The binder, an antibody Fv, covered a surface of an OmpR/PhoB-type domain-containing protein made up of the N-terminal segment, the end of a helix with its adjoining loop, and a strand and loop nearer the C-terminus. All structures and binding effects described here were computed, and none was tested experimentally.

Target sequence: MAVVMDETTTSLVFARWTLHGDGRLTGVEADIQLAPKEGHVLRLLLASGGALMTKDRLLELAWPRGEVADESLTRCIYSLRKHLRADKGFIKTIYGKGYRFTCPVRTGDQPRAVAHVCAVCGQASNVQS

Starting design: VH: QVQLQESGPGLVKPSETLSLTCTVSGFSGYIYSEHWVRQAPGKGLEWLGVIQYLGITYYNTPFTSRLTISVDTSKNQFSLKLSSVTAADTAVYYCARSGMGSFIHWGQGTLVTVSS VL: EIVLTQSPDFQSVTPKEKVTITCRASQSADDDLHWYQQKPDQSPKLLIKHASELASGIPSRFSGSGSGTDFTLTINSLEAEDAATYYCQQSFQSPWTFGQGTKLEIK

Predicted structure:
């Protein structure tokens, strides 16, 4: 519960968005099926705890056989930003280095009565800290 | 309400492996990264490494050949193993959690002395 | 690697005075610079995150500023309980690093 290593099935919640284990990204009036690589890259960013994820590291993890160039990652990030619309700034480019996710992330296995909020950037209405 | 507590032997012989466990209790729901940080007596803080939610690790450069950080999710624990220790590894060892880059929860620290 | 250099190493200060501690990064850490307080025989305690954001439960006499390579922690009216060692820490890139520390004592 407090320390989780399940990489593929847990829903991840950030602000008003949920990335489901099957790659579906849902939010207020949004329900988007991400491409497999988009889902994988987003999950890596969400799971990084706000750390810089270098271009090389993301390529290594999401494309383990080295099948693509940096352009594939750049196109993937562009697509994710497009899906996030007004929240595209949650994915910050660190020029020359990589990307960072700037919103706190929760697991989706919390009690249903708890509001889905970003504890740093959003408003909580009686969620645990 | 999240609490971290280090446990393990306080005395380790030179050339052996230092092994510590951090037990995490309390519920938060947020995704954190789990770190080890140490402080030699009278000295500053030194970051050792991290294990992220999906099991990805990064180690500080001097420790890449000697350090392993791992997780046991069934016990809500993560662990440190530092091989081939010398007197220079004598320190207070802290486990800590980071959220968005800052260390928001710290264990109380445990002194490990490397001595024959 | 980003090296963080704090100034001063040590400062003896009078209560109610304003105290300024600086942290200089060897290369840009953007705003990913955080400040901690550590009292003897205690764990570090987060004071300021992301250069200027006050951590939960920290008194408003503490503030932080800066970005890039130059950062400052300010204590606007020092209290006796503020005697401690202060560290800056960057999370902009791996490895994460700490400054060498600044010890504050009360005169």
């Amino acid at each position: 519960m407090a320390v989780v290593m399940d990489e593929t099935t847990t829903s991840l919640v950030f602000a008003r968005w949920t990335l489901h284990g099957d790659g579906r990204l849902t939010g207020v009036e949004a329900d988007i099926q991400l491409a497999p690589k988009e889902g994988h890259v987003l999950r890596l960013l969400l799971a990084s705890g706000g750390a810089l994820m270098t271009k090389d590291r993301l390529l290594e993890l999401a494309w383990p056989r080295g099948e693509v160039a940096d352009e594939s990652l750049t196109r993937c990030i562009y697509s994710l930003r497009k899906h996030l619309r007004a929240d595209k700034g949650f994915i910050k480019t660190i020029y020359g280095k990589g990307y960072r996710f700037t919103c706190p992330v929760r697991t989706g296995d919390q009690p249903r009565a708890v509001a889905h909020v970003c504890a740093v950037c959003g408003q909580a209405s009686n969620v645990q800290s | 309400q999240v609490q971290l507590q280090e446990s393990g032997p306080g005395l380790v012989k030179p050339s052996e492996t230092l092994s510590l466990t951090c037990t995490v209790s309390g519920f938060s729901g947020y995704i954190y990264s789990e770190h080890w940080v140490r402080q030699a007596p009278g000295k500053g803080l030194e970051w050792l490494g991290v294990i992220q939610y999906l099991g990805i690790t990064y180690y500080n450069t001097p420790f890449t050949s000697r350090l392993t950080i791992s997780v046991d999710t069934s016990k809500n624990q993560f662990s440190l193993k530092l091989s081939s220790v010398t007197a220079a590894d004598t320190a207070v060892y802290y486990c800590a959690r980071s959220g968005m880059g800052s260390f928001i929860h710290w264990g109380q620290g445990t002194l490990v002395t490397v001595s024959s | 690697e980003i090296v963080l250099t704090q100034s001063p190493d040590f400062q003896s200060v009078t209560p109610k005075e304003k105290v300024t501690i600086t942290c200089r990064a060897s290369q840009s850490a953007d705003d990913d610079l955080h400040w901690y307080q550590q009292k003897p025989d205690q764990s570090p305690k987060l004071l300021i995150k992301h250069a200027s954001e006050l951590a939960s439960g920290i008194p408003s006499r503490f503030s932080g500023s800066g970005s890039g390579t130059d950062f400052t922690l300010t204590i606007n009216s020092l209290e006796a309980e503020d005697a401690a060692t202060y560290y800056c820490q960057q999370s902009f890139q791996s490895p994460w690093t700490f400054g060498q520390g600044t010890k504050l004592e009360i005169k």

Numbering is sequential along each chain and follows no antibody scheme. Binder residues are marked VH or VL, and unmarked residues belong to the target. Each candidate was made from the running best, initially the starting design.

With VH I31E + VH L54I, predicted binding came out far weaker than for the running best. VH I31 had packed against L12, A47, V105 and T107 and formed a backbone hydrogen bond with V105, while VH L54 had rested on E7, R43, L44 and A47. The candidate could not be placed reliably on the target. Burying a carboxylate among mostly nonpolar residues was a plausible cost, but the swaps were not separated.

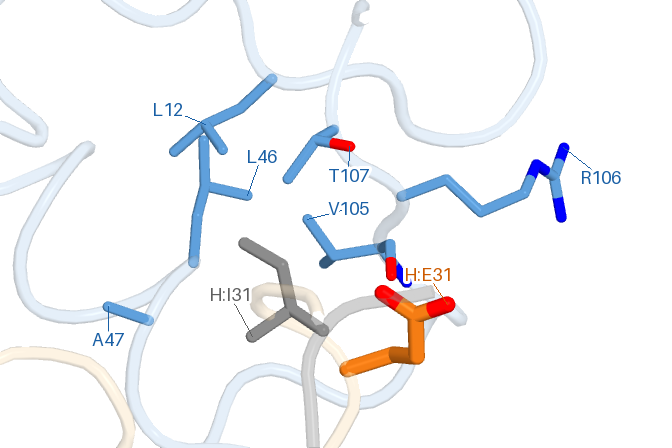
VH I31E near L12, A47, V105 and T107, with the old side chain in gray, the new one in orange and target residues in blue. Dashes in these pictures mark polar contacts in a single prediction; the text counts only contacts that most of the models share.

The VH Y53S candidate was predicted to bind less tightly than the running best. The tyrosine had lain against V4, A47 and T107. Serine gave up that packing for a hydrogen bond to the A47 backbone, and VH I31 lost contact with L12. The small polar group apparently could not make up for the surface the ring had covered.

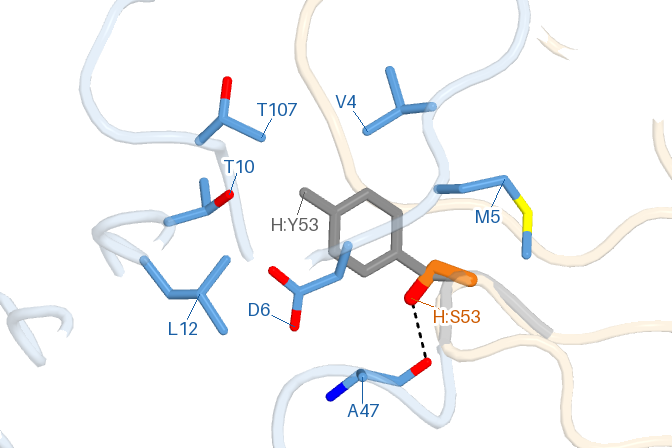
VH Y53S with V4, L12, A47 and T107.

When VH I31W + VH Y53F was examined, modeled binding was greatly diminished. No dependable complex emerged, so the fate of the original packing around A47 and T107 was unknown. Tryptophan may have been too bulky for the isoleucine's site, although loss of the tyrosine hydroxyl could also have contributed.

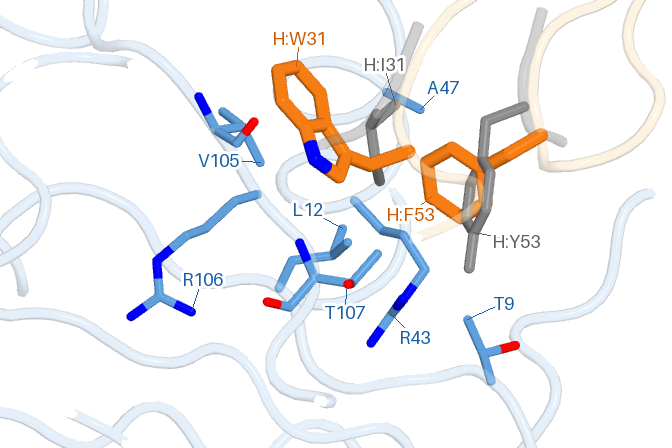
VH I31W + VH Y53F beside L12, A47, V105 and T107.

Against the running best, VH F27N + VH M100N was predicted to give a poorer binder. VH N27 did not retain the phenylalanine's contact with Q110, and VH N76 stopped packing against A2. VH N100 kept the backbone hydrogen bond with G49 and bonded to the T102 backbone, but lost methionine's packing across G50, T102, C103 and P104. Both swaps replaced nonpolar surface with an amide, and either could have caused the decline.

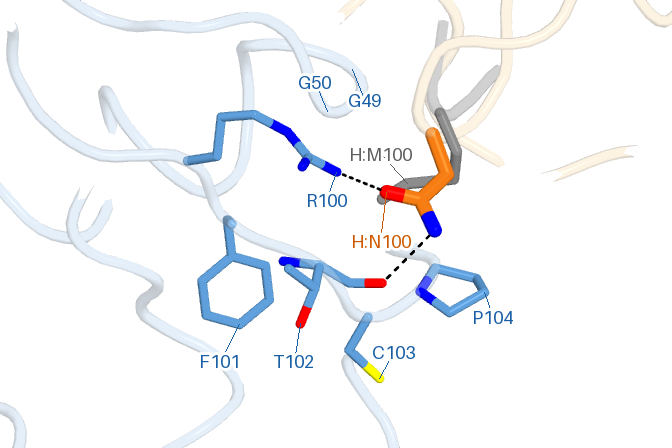
VH M100N with G49, G50 and T102 to P104.

With VH Y53F + VH L54I, computed binding was weaker than for the running best. VH F53 kept the tyrosine's partners, added M5, D6 and L12, and formed a backbone hydrogen bond with D6. However, VH I54 lost E7 and R43, VH I31 lost L12 and A47, and VH Q52 left S48. The ring's gains seemed to come at its neighbors' expense, though isoleucine's branching near the backbone might equally have disturbed the loop.

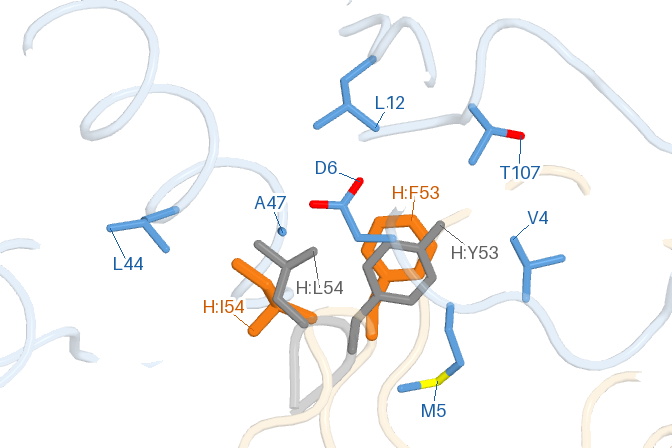
VH Y53F + VH L54I among V4, M5, D6, L12, L44 and A47.

The VH M100Y + VL K49M candidate was expected to bind less tightly than the running best. VH Y100 preserved the G49 backbone bond and hydrogen-bonded to the C103 backbone, but no longer packed against T102. VL M49 reached V120, where lysine had made no persistent contact, and VH I31 lost L12. The cost of desolvating a hydroxyl was one possible explanation, and removal of the framework lysine another.

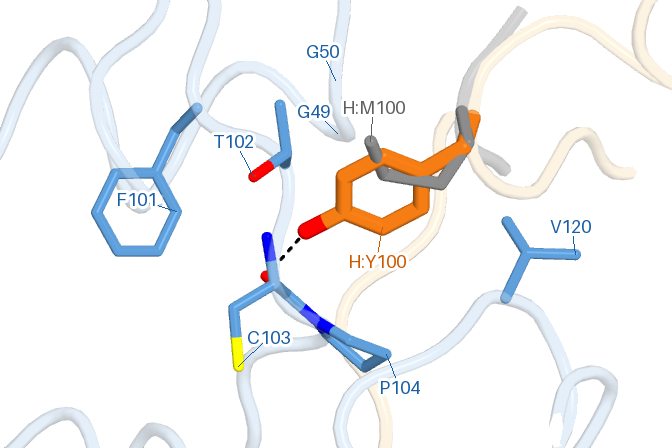
VH M100Y near G49, G50, T102, C103 and P104.

VH M100F was examined next, and it enhanced predicted binding. Phenylalanine made the same contacts as methionine, bonding through its backbone to G49 and covering G50, T102, C103 and P104. The contacts alone therefore did not explain the gain, but a rigid, wholly nonpolar ring may have fitted this patch better than a flexible chain. This candidate became the running best, and VH M100F was carried forward.

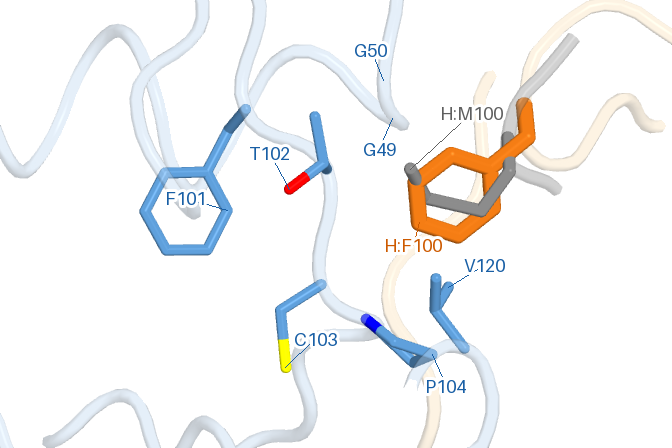
VH M100F with G49, G50 and T102 to P104.

Relative to the running best, VH F27W + VH G99S was predicted to leave binding about unchanged. VH F27 had touched M1 in that complex, whereas tryptophan found no lasting partner. VH S99, like the glycine, only grazed G49. Both positions appeared peripheral, and neither swap was kept.

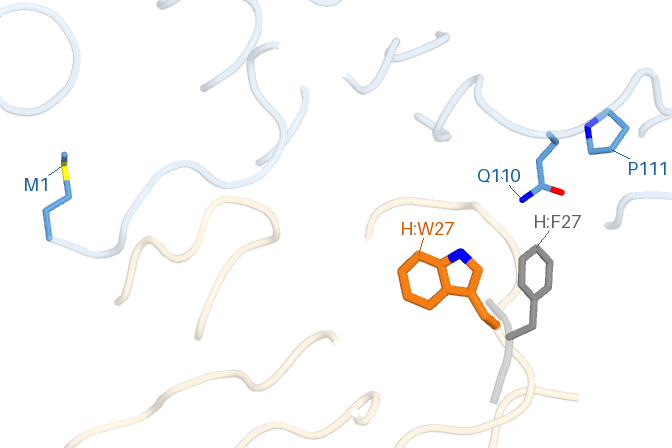
VH F27W with M1, Q110 and P111.

With VH G29W + VL F92D, modeled binding came out weaker than for the running best. VH W29 retained the backbone hydrogen bond with T107 and added packing against R106 and Q110, while VH I31 lost L12. VL F92 had lain against I94 and K97; aspartate instead formed a salt bridge with K97. An ion pair competing with water may have been a poor exchange for that packing, although the tryptophan's share was unresolved.

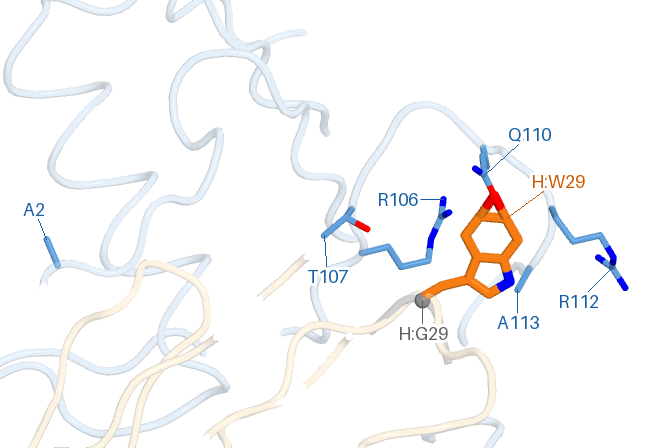
VH G29W beside R106, T107 and Q110.

The VH Q52F + VH Y53L candidate was predicted to bind far less tightly than the running best. VH F52 kept glutamine's contact with S48 and extended to A51. VH L53 touched V3 and A47 but lost the tyrosine's contacts with V4, M5 and T107. The binder shifted on the target and VH I31 parted from L12, suggesting that the reshaped loop no longer fitted its original seat.

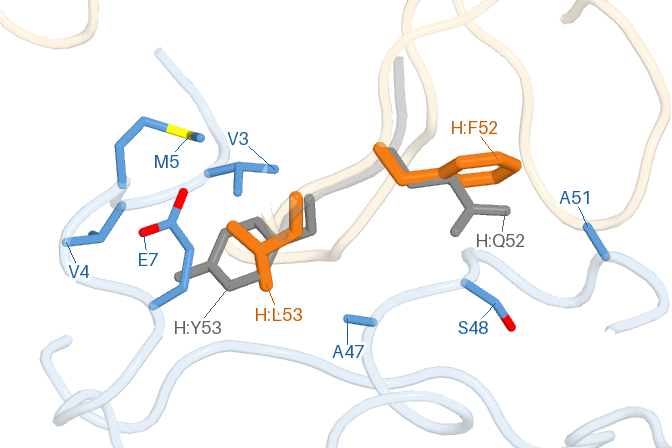
VH Q52F + VH Y53L with V3, V4, A47, S48 and A51.

Examined alone, VH Y53L diminished computed binding. Leucine retained V4 and A47 and gained a backbone hydrogen bond with D6, but M5 and T107 were lost, as was the contact between VH I31 and L12. Hydrophobicity without the broad ring appeared insufficient. The milder decline also implied that VH Q52F had added to the loss in the preceding pair.

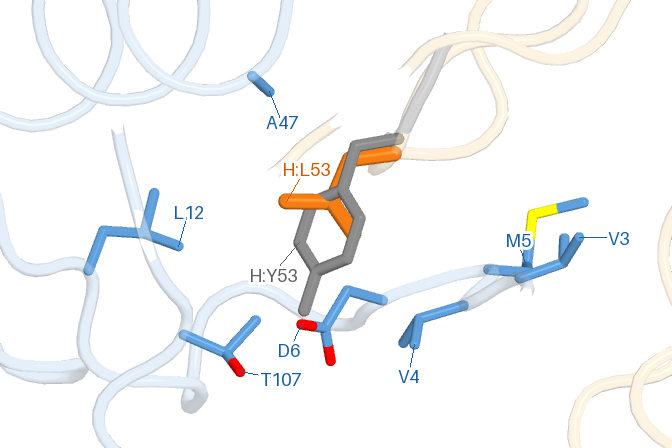
VH Y53L near V4, M5, D6, A47 and T107.

Against the running best, VH Q52M + VL S94F was predicted to yield a better binder. VH M52 lay against S48 as glutamine had, and VL F94 reached A51, where serine had lacked a stable contact. The VH T57 backbone gained a hydrogen bond to R57, and VH L54 exchanged L44 for E7. Added nonpolar coverage around the helix end probably helped, but neither swap could be credited alone. Both were carried forward with VH M100F in the new running best.

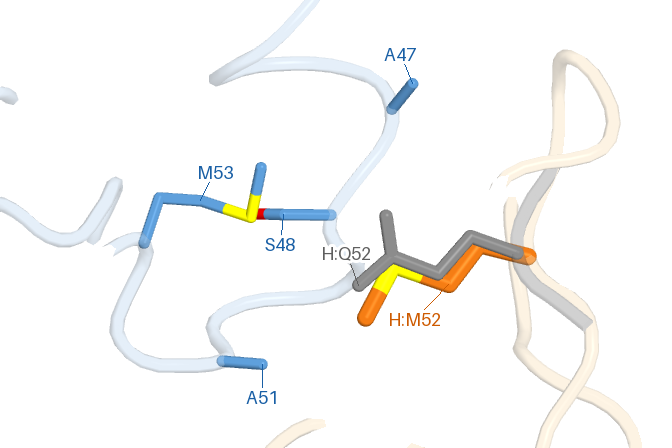
VH Q52M with A47, S48, A51 and M53.

With VH Y30I, predicted binding came out about equal to that of the running best. Isoleucine kept the tyrosine's contact with R106 but not with P104. Elsewhere, VH I31 gained T107, VH M52 gained M53, and VH L54 moved from E7 to L44. These adjustments may have offset the missing ring. The swap was not retained.

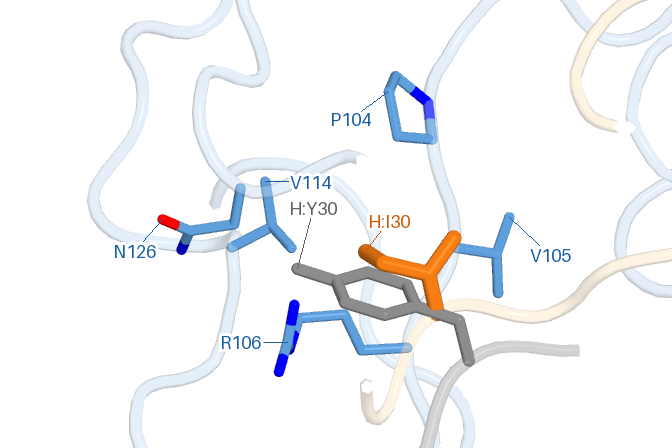
VH Y30I beside P104, V105 and R106.

The VL F92E candidate was modeled as binding far less tightly than the running best. Phenylalanine had packed against I94 and K97, with its backbone hydrogen-bonded to R100. Glutamate still touched I94 and formed a salt bridge with R100, but lost K97, and neighboring VL Q93 lost its hydrogen bond to that lysine. Despite the nearby positive charges, this site seemed to prefer a ring laid against isoleucine and the hydrocarbon stem of lysine, consistent with the earlier aspartate-containing candidate.

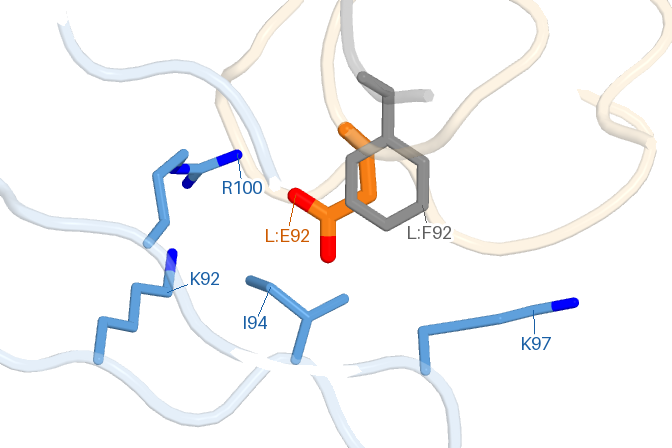
VL F92E with K92, I94, K97 and R100.

When VH Y30I + VH Y53R was examined, predicted binding fell sharply. VH Y53 had packed against V4, M5, L12 and A47. Arginine kept only A47 of these, forming a salt bridge with E7 and contacting C121. The binder shifted, VH I30 merely brushed V105 and R106, and VH T57 lost its bond to R57. Because VH Y30I alone had been tolerated, placing arginine at a nonpolar site was the likelier cause.

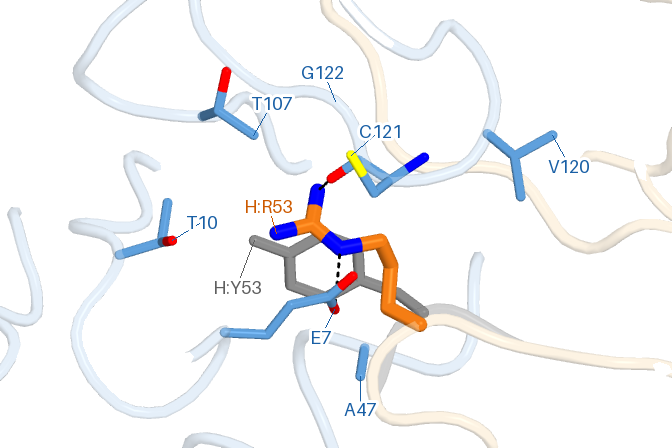
VH Y53R with E7, A47 and C121, the previous binder superimposed on the new pose.

Compared with the running best, VH G29N + VH Y30I was predicted to leave binding essentially unchanged. VH N29 preserved backbone hydrogen bonding with T107 and added packing against R106. VH I30 again held R106 without P104, and VH L54 lost E7. A contact made through the main chain could plausibly accommodate a new side chain. Neither swap was adopted.

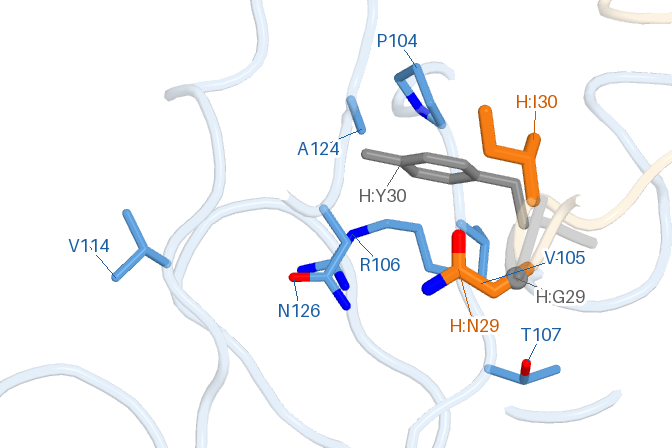
VH G29N + VH Y30I beside P104, V105, R106 and T107.

The best design overall carried VH Q52M + VH M100F + VL S94F. It was predicted to bind far more strongly than the starting design, and its interface was modeled with confidence.

Final design: VH: QVQLQESGPGLVKPSETLSLTCTVSGFSGYIYSEHWVRQAPGKGLEWLGVIMYLGITYYNTPFTSRLTISVDTSKNQFSLKLSSVTAADTAVYYCARSGFGSFIHWGQGTLVTVSS VL: EIVLTQSPDFQSVTPKEKVTITCRASQSADDDLHWYQQKPDQSPKLLIKHASELASGIPSRFSGSGSGTDFTLTINSLEAEDAATYYCQQSFQFPWTFGQGTKLEIK

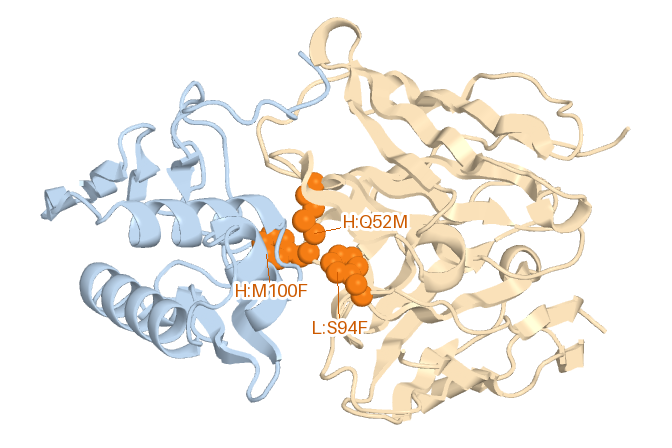
The final complex, with the target in pale blue, the binder in pale orange and the side chains of VH M52, VH F100 and VL F94 as orange spheres.

Taken together, the predictions favored well-fitted nonpolar side chains, supported by backbone hydrogen bonds to G49, V105 and T107. At the center they favored keeping VH I31 and the aromatic VH Y53 over the patch formed by V4, M5, L12, A47 and V105, with VH L54 alongside, although VH I31 and VH L54 were changed only in paired swaps. Phenylalanine was preferred at VH 100, against G50 and T102 to P104, and at VL 92, against I94 and K97. VH M52 and VL F94 were favored together near S48 and A51, while VH 27, VH 29, VH 30 and VH 99 tolerated some variation. The predictions argued against small, aliphatic or charged replacements for VH Y53 and against an acid at VL 92, and less directly against charge or bulk at VH 31, a ring at VH 52 and polar groups at VH 100. On this surface, candidates that traded existing packing for a new salt bridge or side-chain hydrogen bond were repeatedly predicted to bind more weakly.